# Side-chain swaps in a minibinder against a GNAT family acetyltransferase

A tryptophan on a helix is the most distinctive residue of this site on the target, an acetyltransferase (GNAT) family protein. The site also offers a proline, a leucine, a glutamate and a histidine on helices, along with a strand that bears an arginine.

The target's sequence: MALQLIDYQHQYQPYFEKLNKAWLEKYFTVEPLDKWVLENPEEALLQHGGKIYFVTLNGAIVGTVALRFIEDGVYEMTKMAVDFNCHGAGAGQFLCQSAIDKAREMGMEKLMLWSNRVLENAIHIYRKLGFIEVPVVKGAYGRADIQMEINFK

The starting design, an 85-residue minibinder: MNKKEREVLEAVLKSEKIREEAKRELAKLFGLDGNADFFIEKLHLIQKHGDFYQLFFKVVSEKGNKGYLLISVNKDEVIIRVWPE

Computed backbone of the complex, before any changes:
Amino acid sequence: MALQLIDYQHQYQPYFEKLNKAWLEKYFTVEPLDKWVLENPEEALLQHGGKIYFVTLNGAIVGTVALRFIEDGVYEMTKMAVDFNCHGAGAGQFLCQSAIDKAREMGMEKLMLWSNRVLENAIHIYRKLGFIEVPVVKGAYGRADIQMEINFK
Amino acid sequence: MNKKEREVLEAVLKSEKIREEAKRELAKLFGLDGNADFFIEKLHLIQKHGDFYQLFFKVVSEKGNKGYLLISVNKDEVIIRVWPE
């Protein structure tokens, strides 16, 4: 079984929306800003210097991740979601490693994320791939209780 | 919230131009007359996004309509988006 990373195209917007909404509905709640971002990713993310990637398994899209531009050299890894029916194929780790590789190739200085400690498997992957826990900025995200980053220097 | 984010928030909240533009967009959204006022119920988020700062508010009209207001600002422009609750 072959995992491949592909770039965003307009025709893939429904996968970005559906995968993330399904993930948020399972673990949390789709909040109003999430809804607007997921339904309008070109305006919300891409027009501001962001990137969106998908992972395919045997040609079918099974996951997605976004890199949100914060400021020069600094991006957030966000909106990562993998199809619940695609377990055991390593798509989550592949997607996270691919986002890190893209950030490095683009010359980023720092890649950041916010998550929740209940997502134990995701946090394990982040640590394995080089993310380091840092103090959470109070009030940054309602559902987040952990903040992590990779510095590329 | 850092010092720069606080400065941007204060400037946005004090801007009559931004207030009037937001009122027009919200009135259009809710089918209200152009004299209707609105109030900020909550600031959900302020964040840097390239050369923009984005401010995301929950708002309520004087007639009780509830919605969301996203204001993106930089030195040259203001972009306003609204949608209903």

All structures and binding outcomes here are computed predictions, untested by experiment. Each variant is made from the running best, initially the starting design, and every swap is in the binder.

## Arginine 81 to asparagine

Is it true that arginine 81 to asparagine would leave binding unaffected? No, predicted binding drops. Arg81, on the binder's fourth strand, forms a salt bridge with the target's Glu43. The variant has no reliable modelled placement, so its contacts cannot show whether losing that charge pair is the cause. The starting design stays.

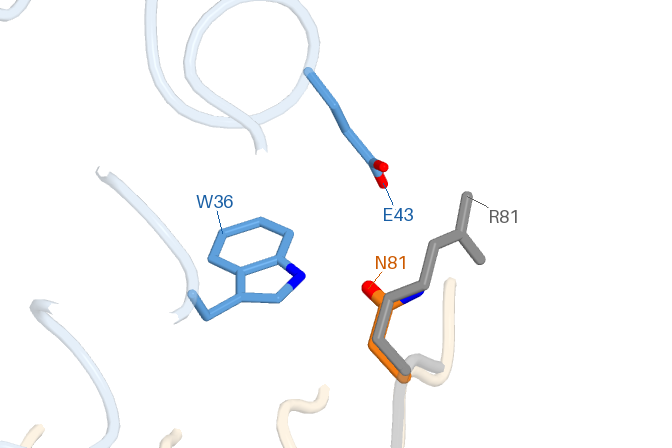
Arginine 81 (gray) to asparagine (orange), laid onto the earlier design's pose, with the target's Trp36 and Glu43 in blue. These views use one predicted model apiece and draw its polar contacts as dashes; some don't hold up in repeat predictions, and the text doesn't count them.

## Phenylalanine 52 to leucine and phenylalanine 56 to tryptophan

Which binds more strongly, this double variant or the running best? The running best is predicted to be far stronger, and stays. On the binder's second strand, Phe52 rests against the target's His48, and Phe56 against the target's Pro32 and Leu33. The variant cannot be placed with confidence. Leucine gives up a flat ring and tryptophan adds bulk, so either could spoil the fit.

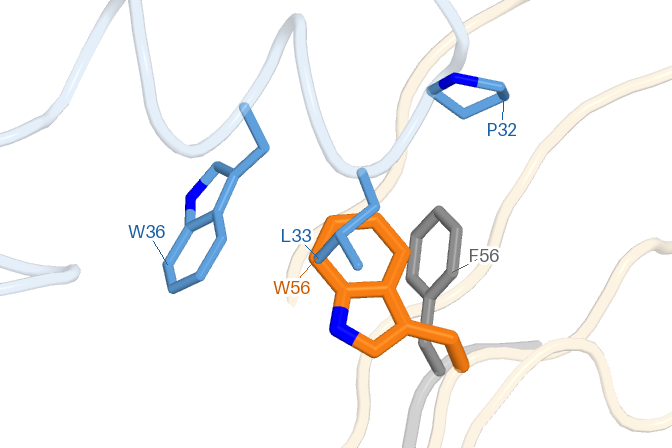
Phenylalanine 56 to tryptophan, with the target's Pro32, Leu33 and Trp36.

## Histidine 49 to leucine and phenylalanine 52 to proline

What is the call on this pair: keep, cut or indifferent? Cut, as predicted binding worsens. The binder's first-strand His49 lies against the target's His48 and Arg68, and the binder's Phe52 shares that histidine. Where the variant sits is uncertain. Leucine removes a polar side chain and proline may distort the second strand, but their effects cannot be separated.

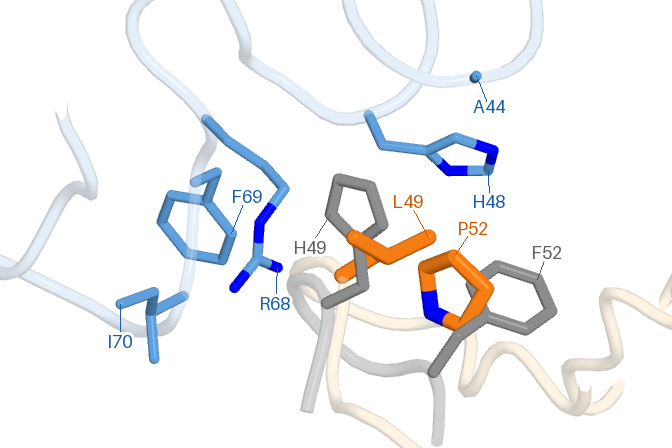
Histidine 49 to leucine and phenylalanine 52 to proline, with the target's Ala44, His48 and Arg68.

## Histidine 44 to phenylalanine and tyrosine 68 to phenylalanine

How do these two swaps affect the thermodynamic favorability of binding? It is predicted to stay about the same. The binder's first-strand His44 has no stable partner, and phenylalanine there only grazes the target's Pro32 and Gly139. On the third strand, Phe68 meets the target's Pro32 as tyrosine does, suggesting that the hydroxyl is dispensable. The binder's Leu45 and Arg81 also gain packing against the target's Leu33 and Trp36, respectively. Neither swap is kept.

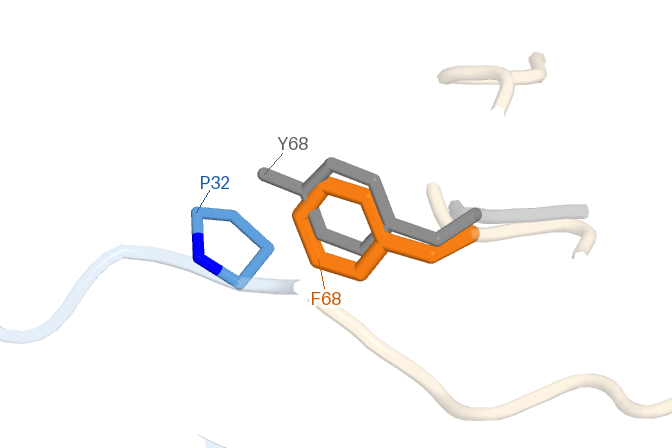
Tyrosine 68 to phenylalanine, with the target's Pro32.

## Histidine 49 to glutamine and leucine 70 to methionine

Would this pair leave binding unaffected? No, predicted binding rises, and both swaps enter the running best. Gln49 keeps histidine's contacts with the target's His48 and Arg68 and adds a hydrogen bond to the target's backbone at Ala44. On the third strand, Met70 leans on the target's Trp36 as leucine does, while the binder's Leu45 gains contact with the target's Leu33. The new hydrogen bond is a plausible cause, though neither swap is tested alone.

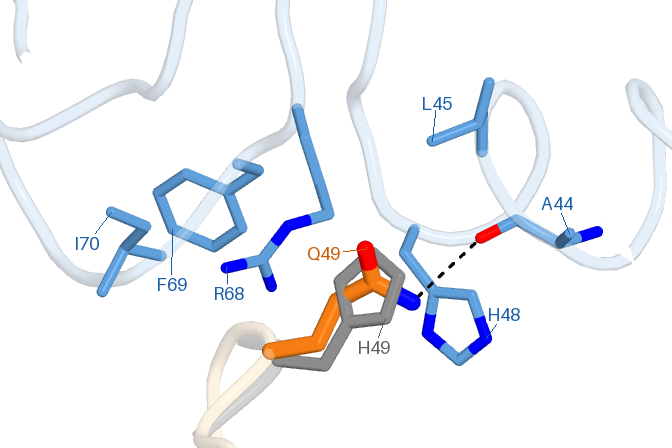
Histidine 49 to glutamine, with the target's Ala44, His48 and Arg68.

## Lysine 48 to histidine

Which binds more strongly, the lysine 48 to histidine variant or the running best? Neither, as they are predicted to be about equal. Both versions of this first-strand residue make a backbone hydrogen bond to the target's Arg68. Histidine adds packing against the target's Ile70 and a hydrogen bond to its Glu71, with no evident benefit. Lysine stays.

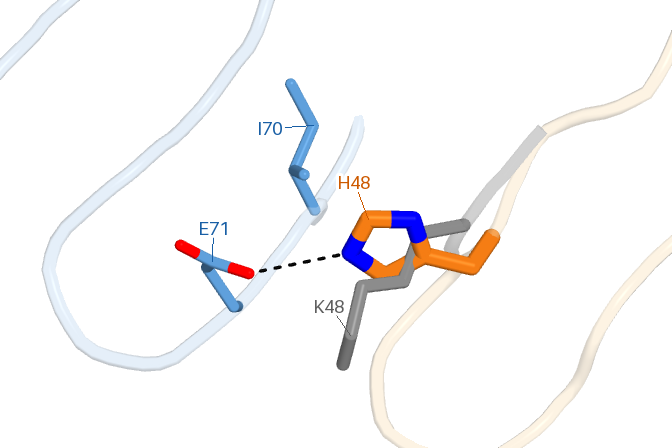
Lysine 48 to histidine, with the target's Ile70 and Glu71.

## Arginine 81 to asparagine, alongside Gln49 and Met70

Is arginine 81 to asparagine now one to keep, cut or shrug at? Keep it, since predicted binding improves. Arginine's packing and salt bridge with the target's Glu43 give way to a hydrogen bond, and Asn81 also nestles against the target's Trp36. The binder's Gly50 gains a backbone hydrogen bond with the target's Phe69, and its Trp83 gains a hydrogen bond to the target's Pro32 backbone.

The shorter side chain may let the binder settle closer. Because the same swap hurts the starting design, its value appears to depend on Gln49, Met70 or both.

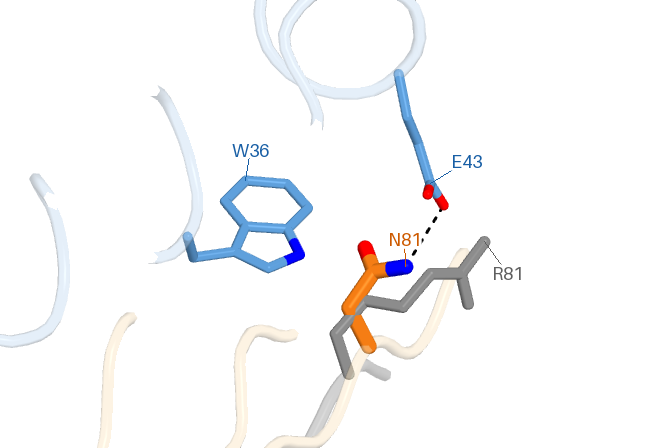
Arginine 81 to asparagine, with the target's Trp36 and Glu43.

## Phenylalanine 56 to histidine

What does phenylalanine 56 to histidine do to the favorability of binding? It falls steeply in the prediction, so Phe56 stays. This second-strand ring covers the target's Pro32 and Leu33, whereas the variant finds no convincing position. Both partners are nonpolar, and probably offer a smaller, polar ring little in return for the water it must shed.

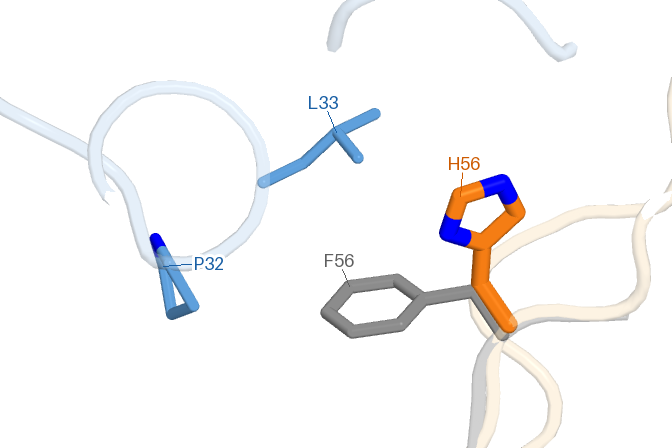
Phenylalanine 56 to histidine, with the target's Pro32 and Leu33.

## Glutamine 49 to lysine

Is it true that glutamine 49 to lysine makes no difference? No, predicted binding drops sharply, and the swap is discarded. Gln49 hydrogen-bonds to the target's Ala44 backbone and lies against its His48 and Arg68. The variant's contacts are uncertain, but lysine would replace a neutral amide with a positive charge near that arginine, a likely source of repulsion.

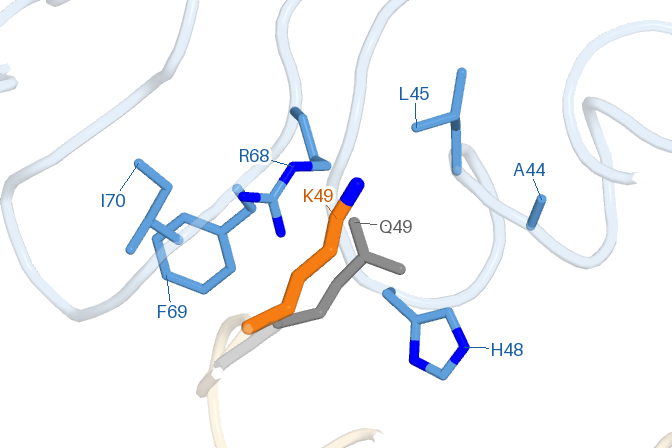
Glutamine 49 to lysine, laid onto the earlier design's pose, with the target's Ala44, His48 and Arg68.

## Glycine 50 to histidine and asparagine 81 to tyrosine

How does this double variant rank against the running best? It is predicted to bind far more weakly, and is dropped. Gly50, in a binder loop, pairs backbone to backbone with the target's Phe69 and Ile70, while Asn81 meets the target's Trp36 and Glu43. No dependable arrangement emerges for the variant. Histidine may disturb a loop shape that glycine allows, or tyrosine may be too bulky, or both.

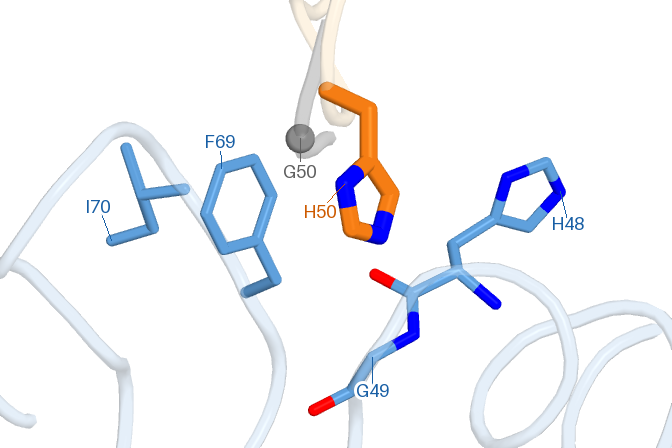
Glycine 50 to histidine, with the target's His48, Gly49, Phe69 and Ile70.

## Phenylalanine 52 to glycine and tryptophan 83 to tyrosine

Keep, cut or indifferent for these two swaps? Cut, because predicted binding is much worse. Gly52 loses phenylalanine's hold on the target's His48. On the fourth strand, Tyr83 still meets the target's Trp36 but lacks tryptophan's hydrogen bond to the target's Pro32 backbone.

The changes spread. The binder's Gln49 trades its hydrogen bond to the target's Ala44 for one to the Phe69 backbone, and leaves the target's Arg68. The binder's Gly50 loses its own bond to Phe69, and its Leu45 gains contact with the target's Ala140. The whole interface seems to shift, and either swap could be responsible.

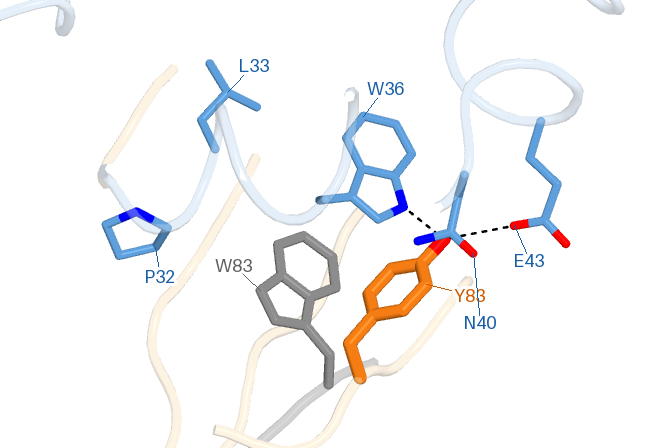
Tryptophan 83 to tyrosine, with the target's Pro32, Leu33 and Trp36.

## Asparagine 81 to glutamate

How is the favorability of binding affected by asparagine 81 to glutamate? It is predicted to fall a long way, so Asn81 stays. Asparagine touches the target's Trp36 and hydrogen-bonds to its Glu43. The variant has no trustworthy placement, but glutamate cannot normally donate that bond, and the two negative side chains would probably repel.

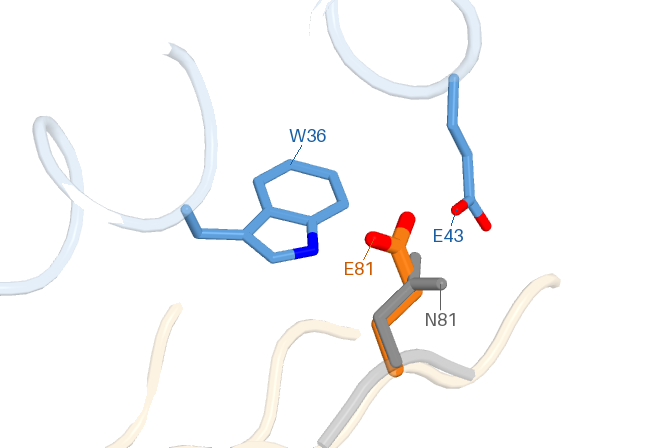
Asparagine 81 to glutamate, laid onto the earlier design's pose, with the target's Trp36 and Glu43.

## Methionine 70 to aspartate

Would methionine 70 to aspartate leave binding as it is? No, predicted binding weakens greatly, and methionine stays. In the running best, Met70 only brushes the target's Leu33 and Trp36, and the variant's position is unresolved. Losing so light a contact hardly explains the result. More likely, a charge is costly in nonpolar surroundings that accept leucine or methionine.

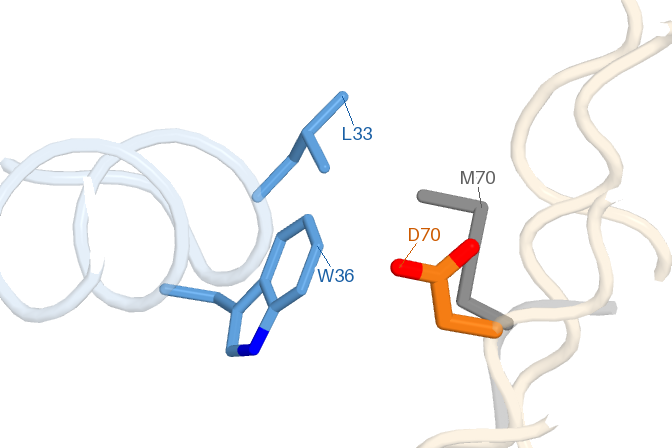
Methionine 70 to aspartate, laid onto the earlier design's pose, with the target's Leu33 and Trp36.

## Glutamine 49 to serine

Which is stronger, the glutamine 49 to serine variant or the running best? The running best holds its place by a wide predicted margin. Serine loses the hydrogen bond to the target's Ala44 and only skims its His48, Arg68, Phe69 and Ile70. The binder's Trp83 also loses its bond to the target's Pro32. Serine is polar but apparently too short.

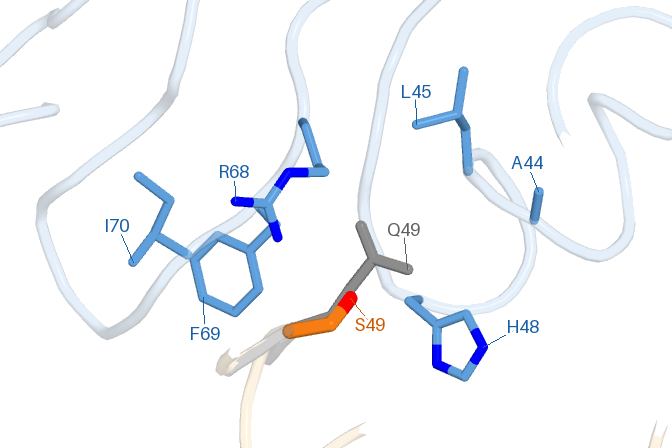
Glutamine 49 to serine, with the target's Ala44, His48, Arg68, Phe69 and Ile70.

## Glutamine 49 to alanine

What is the call on glutamine 49 to alanine? Cut, as predicted binding worsens greatly. The variant cannot be reliably positioned. A methyl group has no way to copy glutamine's hydrogen bond to the target's Ala44, and probably leaves a gap beside the target's His48 and Arg68.

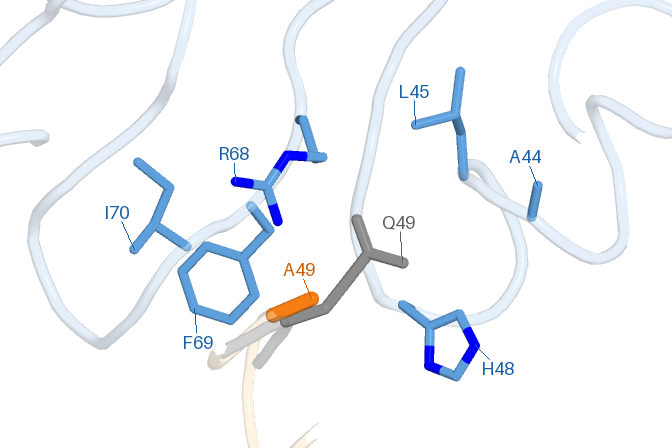
Glutamine 49 to alanine, laid onto the earlier design's pose, with the target's Ala44, His48 and Arg68.

## Glutamine 47 to lysine

How does glutamine 47 to lysine change the favorability of binding? It goes down in the prediction, so Gln47 stays. This first-strand glutamine makes only glancing contact with the target's Arg68. Lysine brings a like charge close to that arginine, and the binder's Gly50 loses its backbone bond with the target's Phe69. Repulsion plausibly loosens the neighboring backbone pairing.

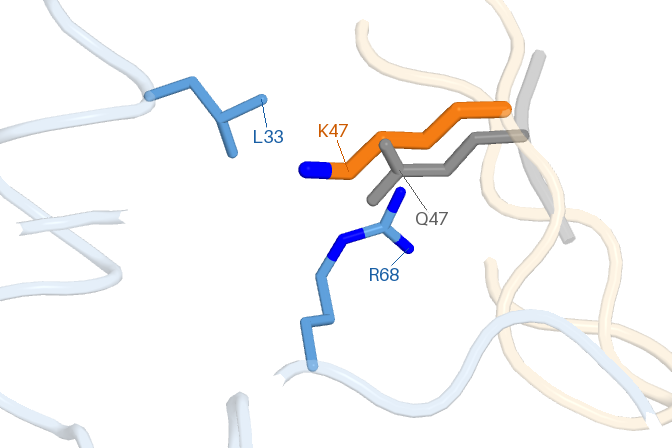
Glutamine 47 to lysine, with the target's Leu33 and Arg68.

## Leucine 45 to alanine

Is it true that leucine 45 to alanine would leave binding unaffected? No, predicted binding rises, and this variant becomes the running best. Leucine, on the binder's first strand, scarcely reaches the target's Leu33, whereas alanine sits against Ala140 in a target loop. Trimming a side chain that contributes little may let the strand fit more snugly there.

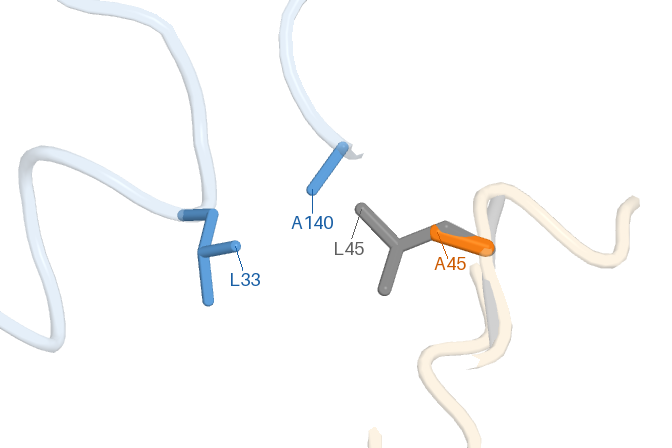
Leucine 45 to alanine, with the target's Leu33 and Ala140.

## Glutamine 49 to asparagine

How does glutamine 49 to asparagine rank against the running best? The running best is predicted to bind more strongly, and stays. Asn49 preserves the hydrogen bond to the target's Ala44 and the packing against its His48, but loses the packing against its Arg68. Glutamine's extra methylene seems to provide the reach to serve all three partners.

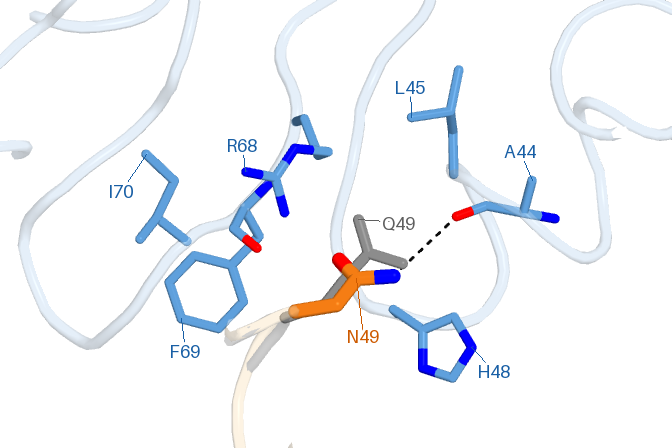
Glutamine 49 to asparagine, with the target's Ala44, His48 and Arg68.

## The final design

The best design overall carries leucine 45 to alanine, histidine 49 to glutamine, leucine 70 to methionine and arginine 81 to asparagine. It is predicted to bind far better than the starting design, and its interface is modelled with confidence.

Its sequence: MNKKEREVLEAVLKSEKIREEAKRELAKLFGLDGNADFFIEKLHAIQKQGDFYQLFFKVVSEKGNKGYLMISVNKDEVIINVWPE

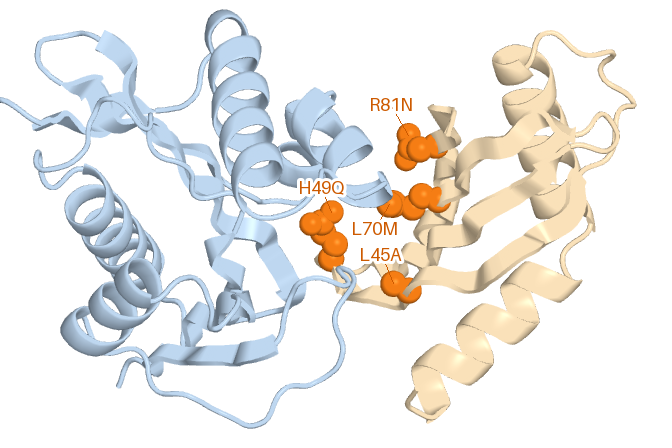
The final complex, with the target pale blue, the binder pale orange and the side chains that differ from the start as orange spheres.

## What this target wants from a binder

Around the target's His48 and Arg68, the predictions favor glutamine at binder position 49, a neutral amide long enough to touch both while bonding to the target's Ala44 backbone. Asparagine is worse, and serine, alanine and lysine are far worse. Binder positions 48 and 50 hold the target's strand through backbone bonds, with lysine or histidine acceptable at 48. The binder's Gly50 and Phe52 look worth preserving, although each is changed only in double variants.

Over the target's Pro32, Leu33 and Trp36, the predictions favor a largely nonpolar binder face: phenylalanine at 56, an aromatic ring at 68, methionine or leucine at 70, and probably tryptophan at 83. Small Ala45 suits the target's Ala140. With Gln49 and Met70 present, asparagine at 81 is preferred for linking the target's Trp36 and Glu43.

The swaps to avoid, by these predictions, put a positive charge at binder position 47 or 49, a negative charge at 70 or 81, or a polar ring at 56.